A phenylalanine on a loop sits at the centre of this binding site, with nanobody side chains gathered around its ring. It belongs to our target, an SCP domain-containing protein from Kickxellaceae, whose sequence here may cover just one domain.

Target sequence: MLCLINALRSDQNLFPVVYHNKLIQLAQEHAEYQSTHQAVTHVDSAGQIGDRLTRLGFQWSVLAENVGAGAPNVTAMMNVWVKSPRHLANILHPDIKYLGAGVSKGYWVQDFAAPLKNEHNLLKEKIETCPSTSNPTIYT

Starting nanobody: QLQLVESGGGLVQAGGSLRLSCTASGSTIMWGWFRQGPGKEREFVAVIDFDADMTYYVDSVKGRFTISRDNAKNTLYLQMNSLKSEDTAVYYCAAKTAAEPGEMYWGKGTRVTVSS

Predicted structure:
Amino acid sequence: MLCLINALRSDQNLFPVVYHNKLIQLAQEHAEYQSTHQAVTHVDSAGQIGDRLTRLGFQWSVLAENVGAGAPNVTAMMNVWVKSPRHLANILHPDIKYLGAGVSKGYWVQDFAAPLKNEHNLLKEKIETCPSTSNPTIYT
Amino acid sequence: QLQLVESGGGLVQAGGSLRLSCTASGSTIMWGWFRQGPGKEREFVAVIDFDADMTYYVDSVKGRFTISRDNAKNTLYLQMNSLKSEDTAVYYCAAKTAAEPGEMYWGKGTRVTVSS
């Protein structure tokens, strides 16, 4: 997922995003909510996405979320989101720095955030690099 | 209005090294490099994120390129080692400021040519 997003962002002259463990947890928890309720939704009984992320200990200034279901793999889910102008706008948001992603029983979540100003180094998380060197796929 | 000025481009043989410089007229929160090869789209190369204290590289340059800065000179560097013909490009300095985090500021570019 990270490599596909950063290929798109590079093509739009944007800085890359990186994984953040708290956004990964946020996204996976909501993917599990969606699969349990069999619903594609931004709604979660644990509260609004901003409140849920704040409770995980991440102080944020920008949030964006893409949700989906039925895609058999990451590439298929990304193709659906890229073809949707609203979902693509979240992927290409100029202010985001961090990515989290989750999947549960065919329910997908992709969360993006920017930290609050002066909230640097709250947690130095392990930064996952792209798992392979490959030419990015251009989505049209 | 942040101003960015690149320097240090030139002609270099494959396997050689070159250091690019970028001076800024003000403070930055993210500061990095893009490049545009002949007949290609502009692509990300490297960035320092000062708020997160992180560096990030495109995979094709990892282990060969090093991004760094000198705070006293307000200058960003790109040390390019083990240069290949595919590194031939115009290299652009790019930055974001805390005042306008949605805006990206660009230099005019510096040309790097890698010959065999």

All the structures and binding effects here are predicted by computation, not measured. Residues are numbered sequentially along each chain, without an antibody scheme.

The central ring is target F15, surrounded at first by binder M30, F34, F44, V47, K96 and M104. Nearby, target K97 forms salt bridges with binder D49 and D51. Each step compares one swap with the current lead, initially the starting nanobody.

## Step 1: M104V

Problem: What does M104V, in the binder's CDR3 loop, do?

Solution: It makes a far poorer predicted binder and is dropped. M104 rests against target F15, whereas the valine variant has no reliably modelled pose. A short, branched side chain probably cannot reach the ring as flexible methionine does.

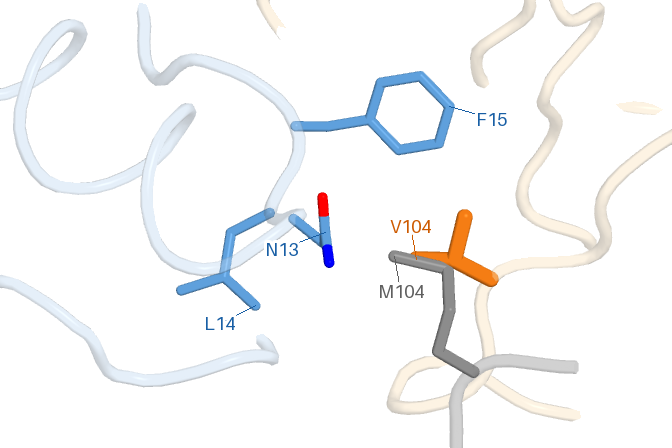
M104V, with the old side chain in gray, the new one in orange and target N13, L14 and F15 in blue. Here and below, any dashes link polar atoms that lie close in one sampled model; the discussion ignores those that don't recur across predictions.

## Step 2: M104Q

Problem: How does M104Q fare at the same position?

Solution: The swap is predicted to be harmless, but the current lead keeps methionine. Glutamine still lies against target F15 and adds a hydrogen bond to the target's N13 backbone, while the pose shifts and binder F44 leaves F15. Taken with valine, this suggests that reach matters more here than being nonpolar.

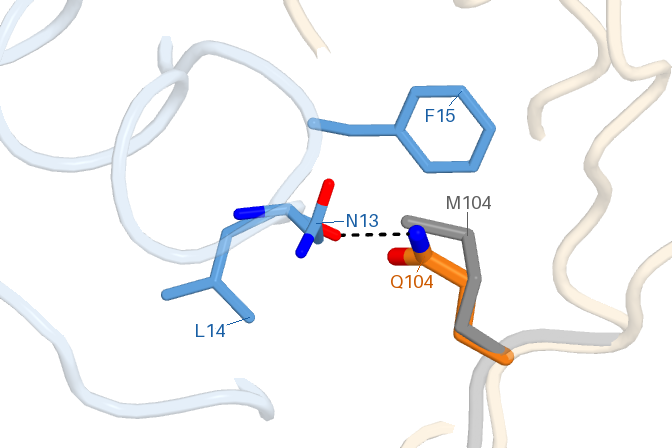
M104Q beside target N13, L14 and F15, with the old binder laid onto the new pose.

## Step 3: W31M

Problem: What happens when W31M replaces a binder tryptophan with methionine?

Solution: The modelled interaction gets stronger, and this variant becomes the current lead. W31 has no consistent target contact, and M31 only grazes target F15. However, the pose shifts: binder A94 now meets F15, and binder D51 trades its salt bridge with target K97 for a hydrogen bond and packing with target H120. The benefit is probably indirect, with a slimmer side chain letting the binder settle differently.

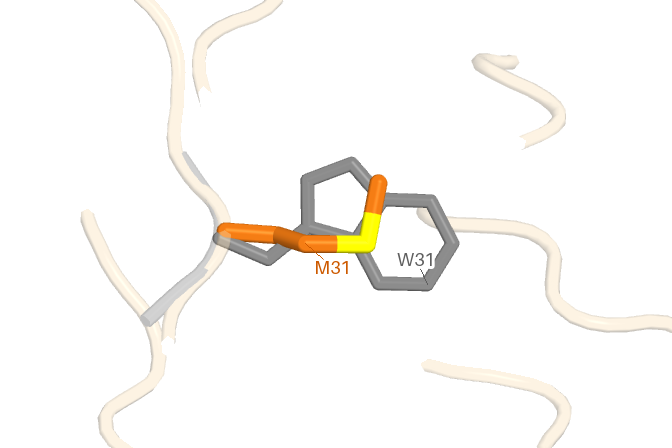
W31M, with the old binder laid onto the new pose and no target residue near enough to draw.

## Step 4: M30F

Problem: How does an aromatic ring next door, from M30F, affect the binder?

Solution: It is expected to reduce affinity sharply, so M30 stays. That methionine leans on target F15, and with phenylalanine the complex cannot be placed with confidence. Aromatic rings often pair well, but there may be too little room for another here.

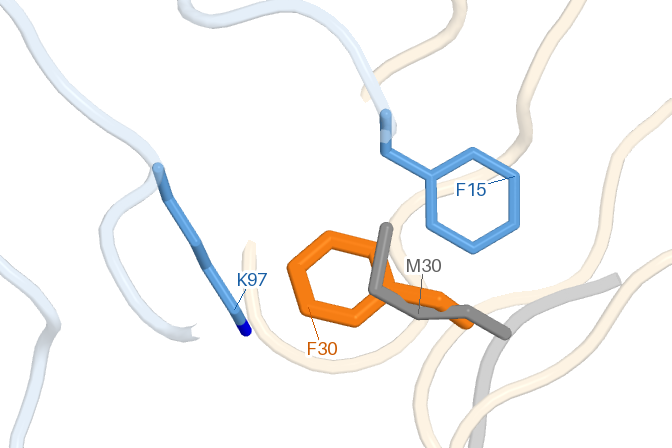
M30F with target F15 and K97.

## Step 5: D49E

Problem: What comes of lengthening an acidic side chain in the binder's CDR2 with D49E?

Solution: The result is a poorer predicted binder, which is set aside. Glutamate keeps aspartate's salt bridge to target K97 and adds packing there. As the pose moves, binder D59 meets target T129, and binder D51 loses its hydrogen bond to target H120. The charge is unchanged, so the extra length presumably makes for a less comfortable fit.

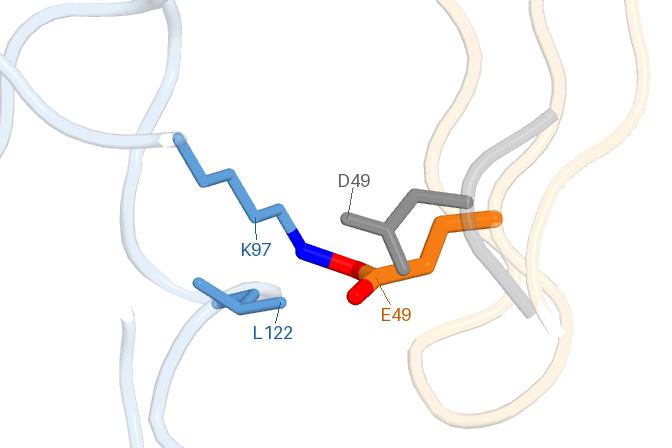
D49E near target K97 and L122, with the old binder laid onto the new pose.

## Step 6: A95M

Problem: What is the effect of A95M, at the base of the binder's CDR3?

Solution: The swap is predicted to be harmful and is not kept. Alanine brushes target F15, while methionine finds no lasting partner on the target. The pose changes and binder D51 parts from target H120, so the added bulk may disturb how the binder sits.

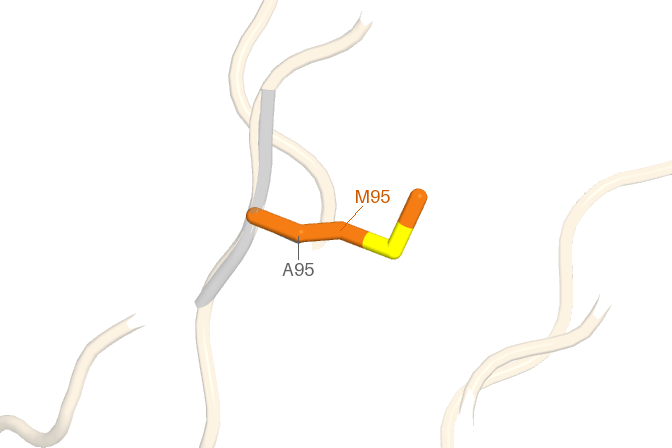
A95M, with the old binder laid onto the new pose and no target residue within drawing range.

## Step 7: T55I

Problem: Does it matter if T55I makes a polar binder residue hydrophobic?

Solution: Yes, the modelled interaction gets weaker, and threonine stays. T55 makes only glancing contact with target T129, and I55 has no steady contact in the shifted pose. These small differences do not explain the result.

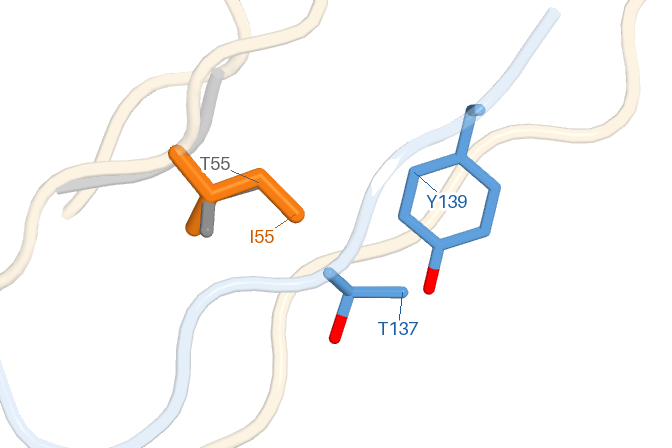
T55I near target T137 and Y139, with the old binder laid onto the new pose.

## Step 8: M54N

Problem: How does the binder respond to an amide in CDR2, through M54N?

Solution: It becomes a poorer predicted binder, so the current lead stands. There, M54 has no stable target contact. Asparagine hydrogen-bonds to the backbone of target L123 and nestles against L123 and I127, but the pose shifts and binder D51 loses target H120. New contacts need not add up to a better interface.

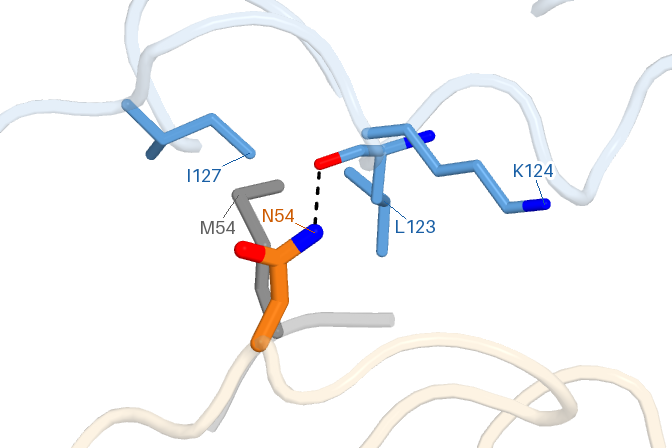
M54N with target L123, K124 and I127, the old binder laid onto the new pose.

## Step 9: G32M

Problem: What if G32M gives a binder glycine a long, flexible side chain?

Solution: The modelled interaction gets much weaker, and the swap is discarded. G32 lightly touches target F15, and the methionine variant yields no dependable pose. Glycine's lack of a side chain may be what leaves space for the ring.

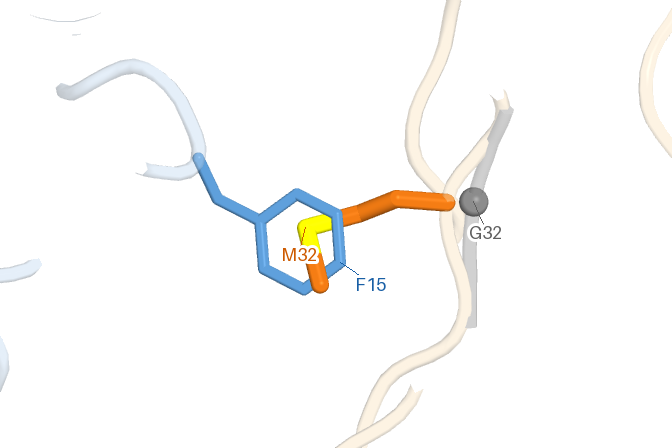
G32M beside target F15, with the variant laid onto the earlier pose.

## Step 10: M54D

Problem: Back at binder position 54, what does a negative charge from M54D do?

Solution: Predicted affinity is about the same, and methionine is retained. Where M54 has no regular partner, aspartate forms a salt bridge with target K124. The pose shifts and binder D51 again loses target H120. The new charge pair may offset that rearrangement in a way that neutral asparagine cannot.

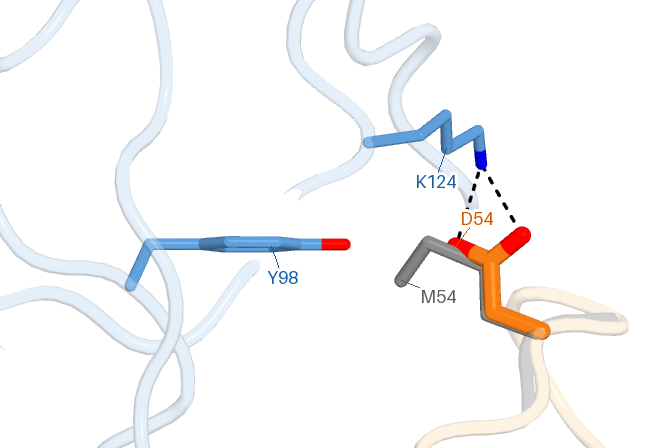
M54D with target Y98 and K124, the old binder laid onto the new pose.

## Step 11: G32L

Problem: How does a branched side chain, from G32L, suit the binder?

Solution: It is predicted to be very harmful, and glycine remains. The light contact of G32 with target F15 gives way to a complex with no trustworthy pose. Like methionine, leucine probably crowds the ring.

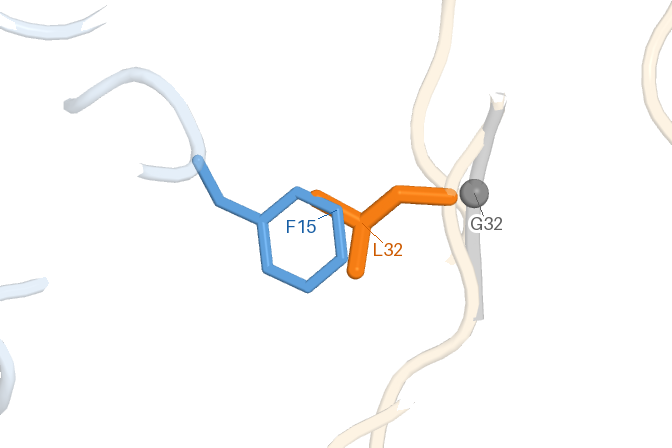
G32L beside target F15, with the variant laid onto the earlier pose.

## Step 12: M30A

Problem: What follows when M30A trims a binder side chain to a methyl group?

Solution: The swap is expected to enhance affinity and joins W31M in the current lead. Alanine still sits against target F15, as methionine does. In the adjusted pose, binder A52 reaches target Y98, and binder K96 gains a salt bridge with target D95. Together with M30F, this suggests that less bulk here lets the surfaces fit more closely.

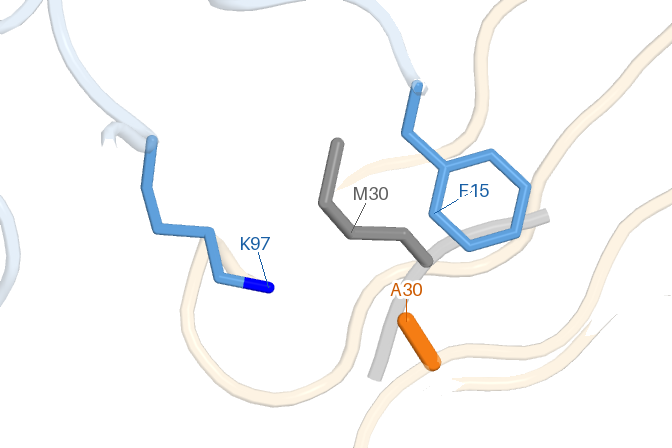
M30A with target F15 and K97.

## Step 13: G32S

Problem: What does G32S, a small polar swap, do to the M30A/W31M binder?

Solution: This variant is a far poorer predicted binder and is left behind. Glycine just skims target F15, but with serine no convincing pose emerges. All three replacements fare badly, suggesting that this position needs either the empty space or the backbone freedom of glycine.

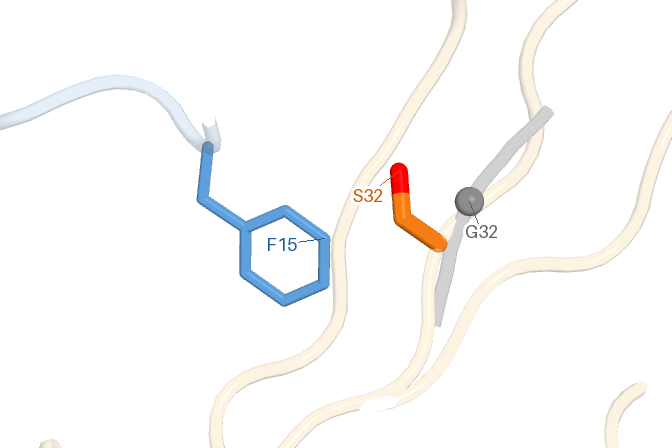
G32S next to target F15.

## Step 14: A52I

Problem: How does A52I, a larger hydrophobic residue in the binder's CDR2, compare?

Solution: It gives a better predicted binder and is carried into the current lead. A52 touches target Y98 and makes a backbone hydrogen bond to it. Isoleucine gives up that bond but spreads across target K97, Y98 and P115. The lysine's carbon chain and the two rings offer a nonpolar patch, which isoleucine probably covers more fully.

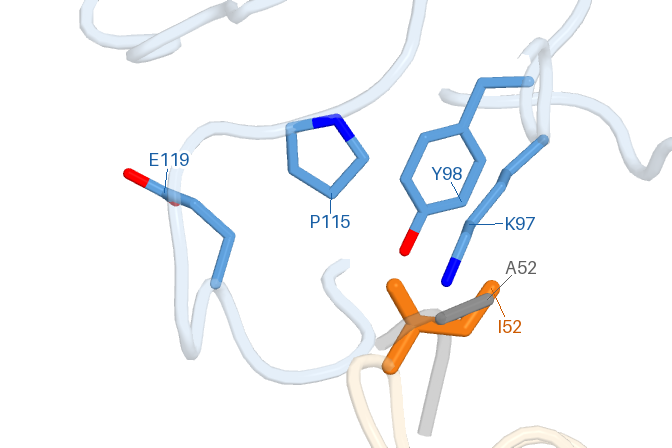
A52I among target K97, Y98, P115 and E119, with the old binder laid onto the new pose.

## Step 15: D51E

Problem: What changes when D51E lengthens another binder aspartate?

Solution: The modelled interaction is essentially unchanged, so aspartate stays. In the current lead, D51 is again paired with target K97, and glutamate makes the same salt bridge. This position seems less sensitive to length than position 49.

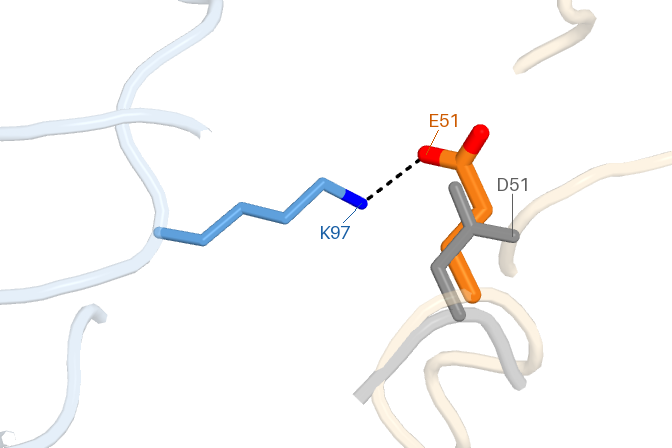
D51E with target K97.

## What this target wants from a binder

The best design in the series is M30A/W31M/A52I, a far better predicted binder than the start, with a confidently modelled interface.

Final nanobody: QLQLVESGGGLVQAGGSLRLSCTASGSTIAMGWFRQGPGKEREFVAVIDFDIDMTYYVDSVKGRFTISRDNAKNTLYLQMNSLKSEDTAVYYCAAKTAAEPGEMYWGKGTRVTVSS

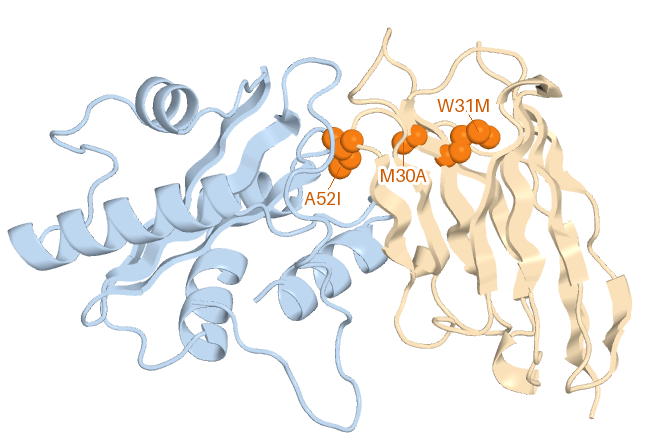
The whole final complex, with the target in pale blue, the binder in pale orange and the M30A/W31M/A52I side chains as orange spheres.

Above all, the predictions favor a largely hydrophobic pocket with room for target F15. Binder A30, F34, F44, V47, A94, K96 and M104 line it. They favor a small residue at 30, glycine at 32 and a long, flexible side chain, methionine or glutamine, at 104. Just outside the pocket, methionine is preferred to tryptophan at 31.

Around target K97, the predictions favor acids beside a hydrophobic residue: aspartate at binder position 49, either acid at 51, and isoleucine at 52 to cover target Y98 and P115. Binder D53 adds a salt bridge to target K124.

Other modelled contacts, untested by these swaps, complete the rim. Binder R42 and W106 meet target N13, while binder M54 and Y56 rest on target V18. Hydrogen bonds link binder F44, Y56, K96 and G102 to target S10, N6, P94 and D95, respectively.

The largest predicted penalties come from replacing binder G32, putting phenylalanine at 30 or putting valine at 104. D49E, M54N, T55I and A95M are also best avoided. Overall, the models favor leaving space around F15 and adding hydrophobic bulk beside target Y98.